# A minibinder against an RNA-directed DNA polymerase

The target was an RNA-directed DNA polymerase from Pseudomonadota.

Target sequence: MKAPPLLVSYSSIDDYLSAISPEDREQYEKQIRSLVCKGLPPVVSSQCLANLFGYTNTFVHSMASKNWKYYRGFSIRKGKKKRYIQAPKVALKVIQKWLGFHLAKSINYNDFVYGFVEGKSAIDAAACHTNATWVYSVDIKDFFPSTSKETLISNLESLGYSRKASALIASLCCYEDYLAQGSPSSPVLSNLVMRDIDLELYKISMIHGVRLTRYADDIVFSGQSEFPESLKREVKSLFVDTCWSLSEQKEYFAQIPKRLKVHGLLVHQNSPRLTKGYRNKIRAFRHLLEAHKVHEKDIKRLTGHIKYAESVDRHKN

Starting binder: DDDKVTVTFTENDDGNIKYVMRNSDGETLIVIDDSDNDELVELFLELFFKAAEEGKLVIKKGIN

In silico complex, binder last:
Amino acid sequence: MKAPPLLVSYSSIDDYLSAISPEDREQYEKQIRSLVCKGLPPVVSSQCLANLFGYTNTFVHSMASKNWKYYRGFSIRKGKKKRYIQAPKVALKVIQKWLGFHLAKSINYNDFVYGFVEGKSAIDAAACHTNATWVYSVDIKDFFPSTSKETLISNLESLGYSRKASALIASLCCYEDYLAQGSPSSPVLSNLVMRDIDLELYKISMIHGVRLTRYADDIVFSGQSEFPESLKREVKSLFVDTCWSLSEQKEYFAQIPKRLKVHGLLVHQNSPRLTKGYRNKIRAFRHLLEAHKVHEKDIKRLTGHIKYAESVDRHKN
Amino acid sequence: DDDKVTVTFTENDDGNIKYVMRNSDGETLIVIDDSDNDELVELFLELFFKAAEEGKLVIKKGIN
């Protein structure tokens, strides 16, 4: 799904600047030009943002200060657990899609970041770990709900946003002081705030000569030599004194002759492969769909599983 | 003007925002509000973003 253009409905910076008040133009023109030159969303104030979208200043201010009015909360079942989602209403979603799309295009990530990056997949990430003799992975607990508004503000300032603009962006993209679980901007914003951790993860991987990928909250190391004994401690220490903690339940280590899994795919061979159990599940799903024995609410989910399995099969050399 | 697509935003009776998209002839192409299902909302967003990308989008505050 696409997003509005950087200047929404304005054909040029000058058209946009002509549509804001003389006072705002005098105050913000340099900031707006600087941000647009970098390909960044030109957020400078609530009034200017309102002008850009054809909203009122009152409406934008309300979306930033009264979050509960502009999200729809619901739960979804994931196994035996419920997952609570806060999905933005349309007017807020338009802004969040705009922020997410243009920030994603303007931010450079390390090559080992695969999650929430255009043209990269979890299958691609797993493929980086093929022919491994061991795999070590960690998972950030409650990734989006743990990612604080204040951490986001600091990282937005590092892109060149003023403190005022950074706070506005964070308020529009967070629910109750944390990244919203259902916001289209949360994926890119989570990658933005992880950049310092990513740099340290990369340094660790270089010191030990091991492979590294990160897919959203999932961080994976692998190698073809002896497992570095200090790796677990070094990785865990990076998260001390941060807003994040690692999931003890999802920490994973395996070495041959045990099966080696990355993002649910087997990686001991030269290409990522589905497990036998999952492949059997896909066969059952295909049968039920072909027989029209799938409840309407489940059709999309089962079709998604089948498409994923086909993508894994296509990844082979 | 001749190929413009106008989107208006109005607050409806229950406090949610209503969105009306019209072509240059004034014909309604799609109407949604914040209570509509995801499929209709996604169609609206596709049309909205396409019109903006093509330079045809006009955004107006609606009149109650």

All structures and outcomes here came from computation, not from experiment.

## The helix and the target's N-terminal loop

In round 1, the variant with E to R at position 53 showed a gain in predicted affinity. On the binder's helix, E53 had formed a salt bridge with target K2. Arginine instead hydrogen-bonded to the backbone of that lysine and lay against target K2 and P5. Elsewhere, binder E42 gained a salt bridge with target K97, while binder F49 lost contact with target K2, A3 and K97. Arginine may have suited this loop because it offers both a long stem for packing and a tip that donates hydrogen bonds. The variant became the current lead.

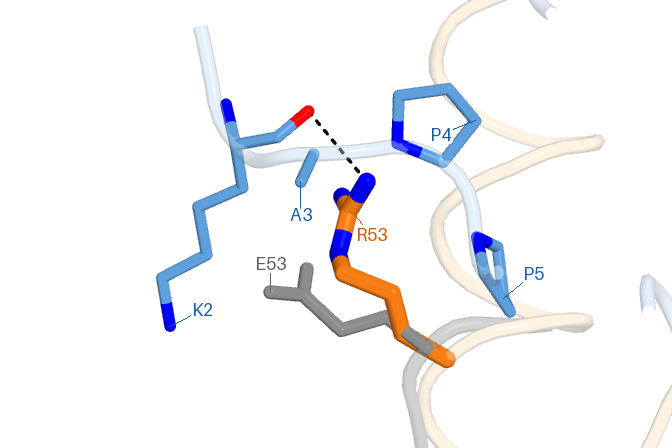
E to R at position 53, with the old side chain in gray, the new one in orange and target K2, A3, P4 and P5 in blue. Each close-up shows one of several predicted models, with close polar atoms joined by dashes; the text follows the consensus of the predictions, so the two can differ.

Given A to I at position 52 in round 2, the binder was predicted to bind worse than the current lead. The helix alanine had rested on target P5, whereas isoleucine met target V8. Binder F49 regained target K97, but binder I32 and I59 came away from target V90 and F53, respectively. The branched side chain was probably too bulky here, and it was not kept.

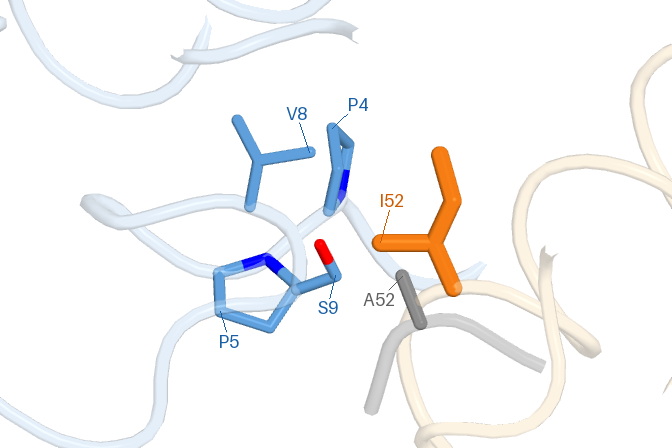
A to I at position 52, beside target P4, P5, V8 and S9.

Round 3 combined D to L at position 34 with F to Y at position 49, and predicted binding went down sharply. In the current lead, loop residue D34 touched target K89 and hydrogen-bonded to the backbone of target V90, while helix residue F49 lay against target P4 and V94. The variant could not be placed reliably, so its contacts were unknown. Losing a polar group in the loop or adding a hydroxyl at a nonpolar patch could each have hurt. Both mutations were dropped.

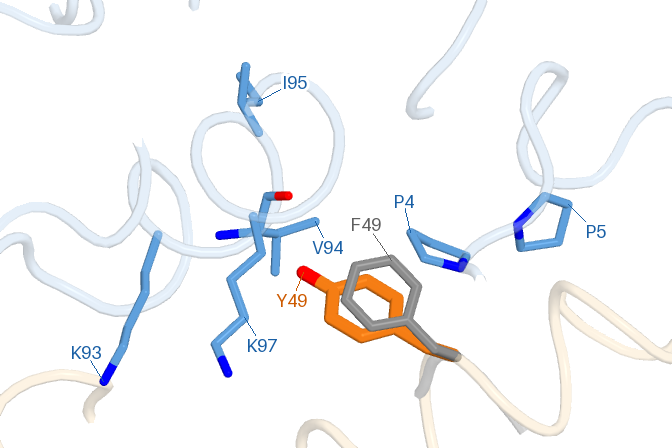
F to Y at position 49, overlaid on the earlier design's pose near target P4, V94 and K97.

Predicted affinity was greatly reduced after round 4, which made G to L at position 15 and F to L at position 49. Binder G15, in the second strand, had only grazed target K89, and no dependable binding position emerged for the variant. Leucine might have strained a backbone suited to glycine, or covered target P4 and V94 less well than the aromatic ring had. The current lead stayed.

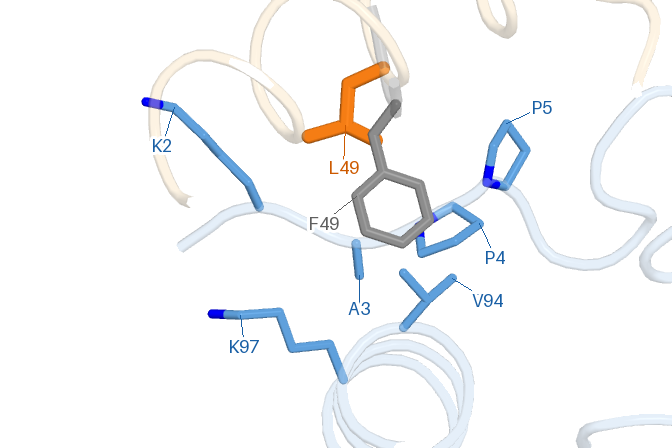
F to L at position 49, with target K2 through P5, V94 and K97.

## The third strand and its loop, beside target V90

The round 5 variant, with I to L at position 32 and L to F at position 45, was a weaker predicted binder than the current lead. In the third strand, leucine touched target V90 just as isoleucine had. On the helix, L45 had spanned target K93, V94 and K97, but phenylalanine retained only K97. The salt bridge from binder E11 to target K69 also disappeared. A poorly fitting ring was a plausible cause, although it was not tested alone. Neither mutation was kept.

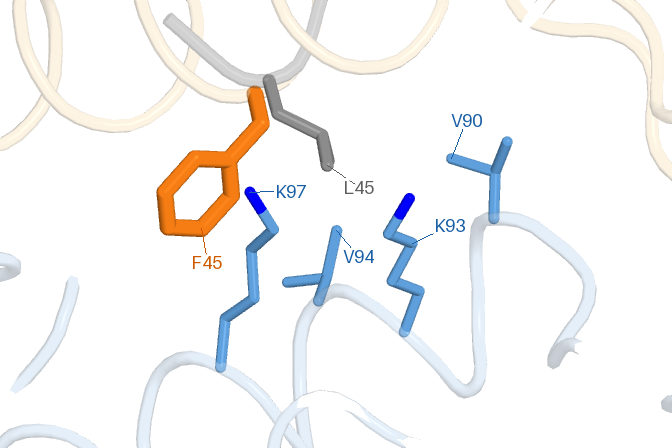
L to F at position 45, facing target V90, K93, V94 and K97.

In round 6, I to D at position 32 and D to N at position 33 together gave a gain in predicted affinity. D32 gave up most of the contact with target V90. However, loop residue 33, previously without a stable partner, now made a backbone-to-backbone hydrogen bond with target V90 and further hydrogen bonds to the backbone of target V90 and A91. Binder F9 reached target A91, and binder Y19 moved its hydrogen bond from that residue to target Y55, also packing against it. Binder D34 lost its hydrogen bond to target V90, and binder E11 its salt bridge.

Unlike aspartate, asparagine has a side chain that can donate to a backbone carbonyl, which may have favored this arrangement, but neither mutation could be credited alone. Both were carried into the current lead.

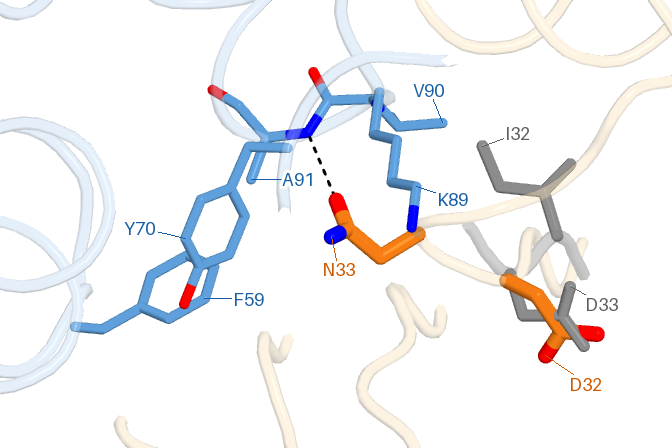
I to D at position 32 and D to N at position 33, with the old binder overlaid on the new pose near target K89, V90 and A91.

## The helix face and the fourth strand

With S to N at position 35 and F to I at position 49 in round 7, the binder was expected to bind far worse. Loop residue 35 only brushed target R72 in either form. F49 had bridged target P4 and K97, whereas isoleucine contacted target K2, A3 and P4. Binder N33 lost its backbone pairing with target V90, and binder F9 and D34 no longer packed against target A91 and K89, respectively. These scattered losses suggested that the binder had shifted, and the variant was discarded.

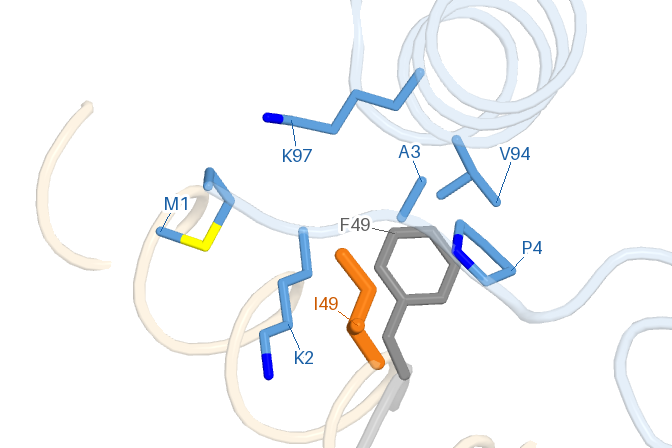
F to I at position 49, near target K2, A3, P4 and K97.

Round 8 paired E to Q at position 42 with F to A at position 49, and predicted binding fell steeply. Helix residue E42 had formed salt bridges with target K93 and K97. The variant's placement was too uncertain to read contacts from, but glutamine lacks the charge for those bridges and alanine lacks the ring that had covered target P4. Either loss could have mattered, and the current lead was retained.

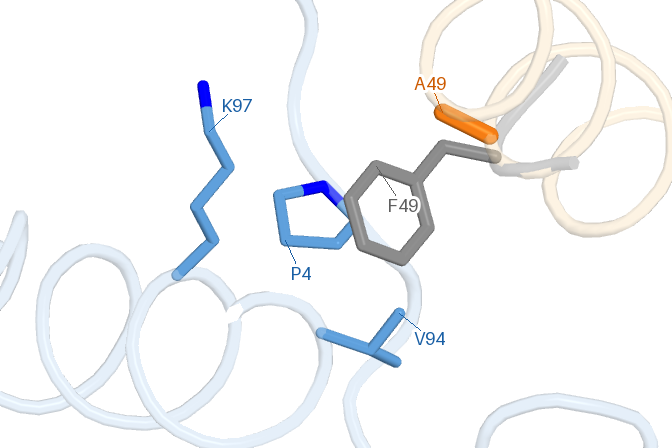
F to A at position 49, overlaid on the earlier design's pose with target P4, V94 and K97.

After A to I at position 52 was tried again in round 9, now on the round 6 design, predicted affinity was greatly reduced. Alanine had still sat against target P5, while the isoleucine variant found no convincing fit and was dropped. Together with round 2, this implied that there was little spare room beside the proline.

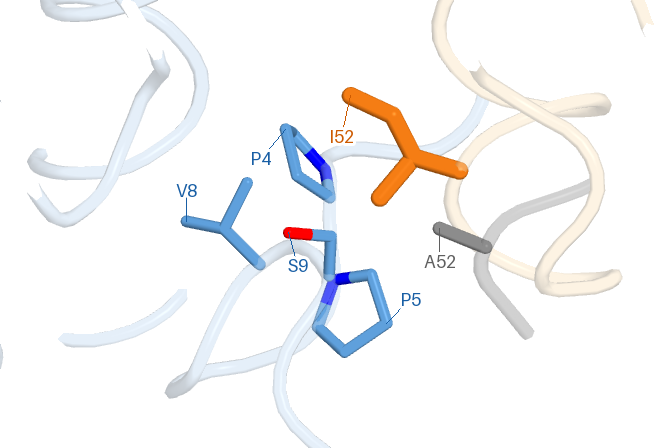
A to I at position 52, shown with target P4, P5, V8 and S9.

Set against the current lead, the round 10 variant, with R to M at position 53 and I to W at position 59, was a much weaker predicted binder. R53 had lain along target K2, A3 and P5 despite the lysine's like charge, whereas methionine only skimmed the last two. In the fourth strand, I59 had contacted target S9 and F53. Tryptophan spread over target F53, G54 and Y55 and hydrogen-bonded to the F53 backbone, but both it and binder L57 lost target S9. Binder F9 also lost target A91. The new contacts apparently did not offset these losses, and neither mutation was kept.

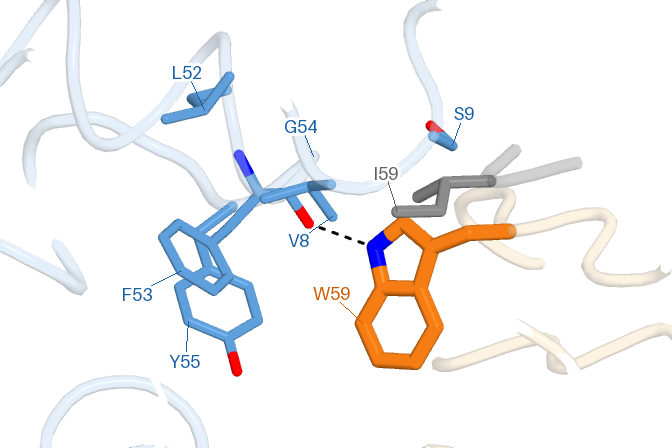
I to W at position 59, beside target S9, F53, G54 and Y55.

In round 11, D to S at position 36 and F to H at position 49 produced a large loss in predicted affinity. Loop residue D36 had packed against target R72, which serine hardly reached. Histidine left target P4 and K97 for K2 and A3, hydrogen-bonding to the A3 backbone. Binder F48 picked up target P4, while binder F9 lost target A91. The variant was rejected. Every replacement of F49 had accompanied a large predicted loss, suggesting a preference for phenylalanine, although each came with a second mutation.

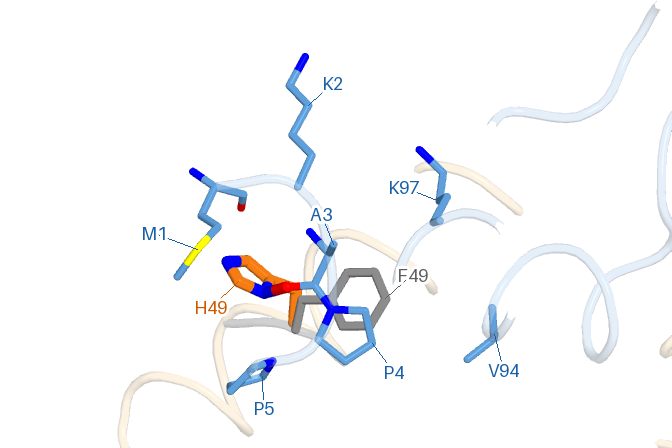
F to H at position 49, with target K2, A3, P4 and K97.

Given I to V at position 59 in round 12, the binder was predicted to bind about as well as before. The shorter valine kept target S9 but not F53, and binder D36 lost its packing against target R72. Neither lost contact therefore seemed essential. The current lead kept its isoleucine.

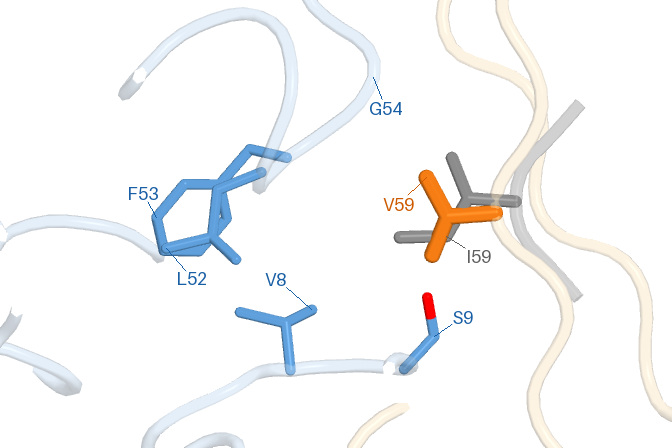
I to V at position 59, near target V8, S9 and F53.

## The sheet facing target Y55, F59 and V90

Round 13 made F to Y at position 9 and V to D at position 41, and predicted binding dropped markedly. In the first strand, tyrosine kept the contacts with target Y55 and F59 and added a hydrogen bond to the backbone of target T56, but lost target A91. Helix residue V41 had rested on target V90, whereas aspartate only grazed target V90 and K93. Despite some new packing elsewhere, binder N33 lost its backbone pairing with target V90 and its bond to target A91. A charge beside a nonpolar valine was a likely liability, though the tyrosine could have contributed. Both were dropped.

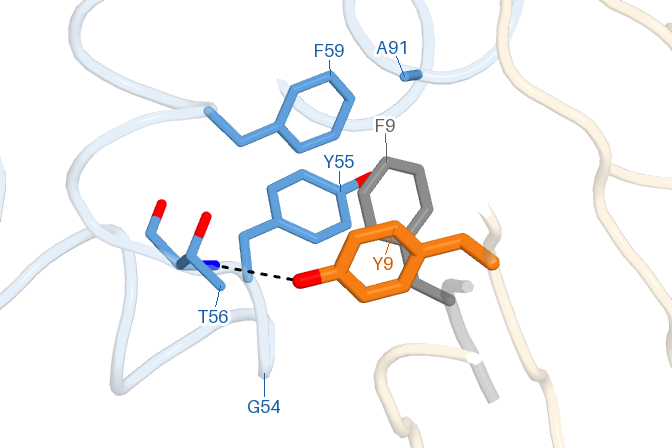
F to Y at position 9, among target Y55, T56, F59 and A91.

Predicted affinity was reduced after D to Q at position 32 in round 14. Aspartate had made marginal contact with target V90, and glutamine had no consistent partner. Binder E11 gained contacts with target K69 and Y70, and binder N16 with target K89. However, binder N33 lost its hydrogen bonds to target V90, and binder Y19 its packing against target Y55. D32 was retained, and it may have helped indirectly by positioning the adjoining loop.

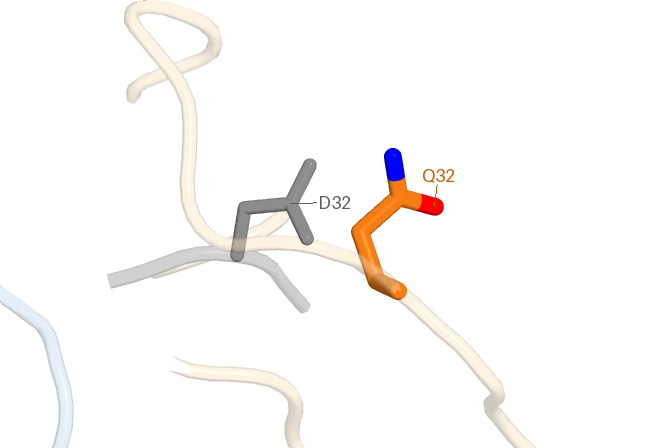
D to Q at position 32, with the old binder overlaid on the new pose and no target residue near enough to draw.

The round 15 variant, Y to A at position 19, was a weaker predicted binder than the current lead. From the second strand, tyrosine had hydrogen-bonded to target Y55 and nestled among target Y55, V90, A91 and V94. Alanine scarcely reached V90. New contacts formed at binder positions 11, 15 and 17, but binder F9 lost target F59, and binder N33 lost some of its hydrogen bonding. The ring appeared to fill the middle of the interface and support its neighbors, and Y19 stayed.

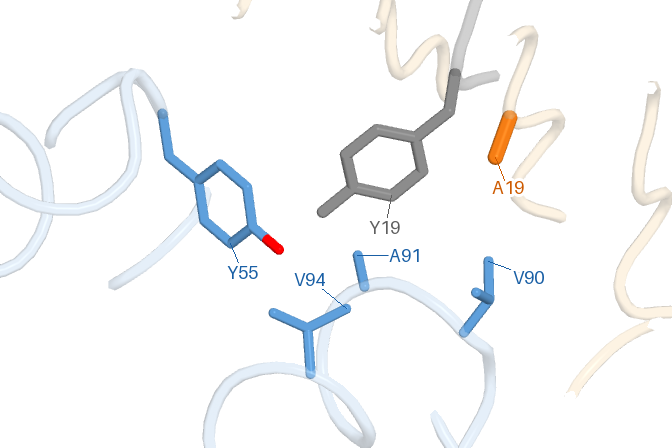
Y to A at position 19, facing target Y55, V90, A91 and V94.

In round 16, I to K at position 17 gave a gain in predicted affinity. This second-strand residue lay against target F59 both before and after, presumably through the hydrocarbon stem in the case of lysine. The new contacts arose at the binder's C terminus, where N64 packed against target Y55 and hydrogen-bonded to the backbone of target G54 and T56. The contacts at position 17 itself did not explain the gain. The mutation was carried forward.

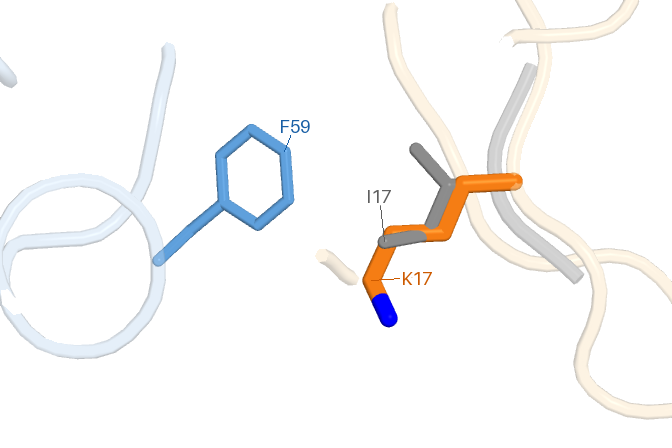
I to K at position 17, beside target F59.

## The whole interface

The best design came from round 16. It carried I to K at position 17, I to D at position 32, D to N at position 33 and E to R at position 53. It was predicted to bind far better than the starting binder, and its interface was modelled with confidence.

Final binder: DDDKVTVTFTENDDGNKKYVMRNSDGETLIVDNDSDNDELVELFLELFFKAAREGKLVIKKGIN

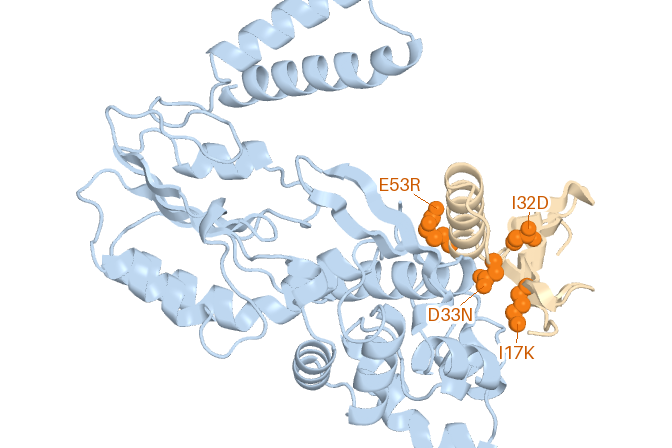
The final complex, with the target in pale blue, the binder in pale orange and the side chains that differ from the start as orange spheres.

The predictions favored a nonpolar center, with binder F9 and Y19 presenting aromatic rings to target Y55 and A91, and binder V41, F44, L45 and F48 covering target V90 and V94. Along the target's N-terminal loop, they favored phenylalanine at binder position 49, a small residue at 52 and arginine at 53.

Around that center, the favored designs hydrogen-bonded to the target's backbone through binder N33, R53 and N64, with aspartate preferred to glutamine at position 32. In the final model, acidic binder residues also met target charges: D34 paired with K89, D38 with R72, and E42 with K93 and K97. Lysine was preferred to isoleucine at binder position 17, while position 59 accepted isoleucine or valine.

Single mutations argued against adding bulk at binder position 52 or removing the ring at 19. Paired mutations argued, less directly, against replacing F49, placing a charge at 41 or putting large aromatic side chains at 45 or 59.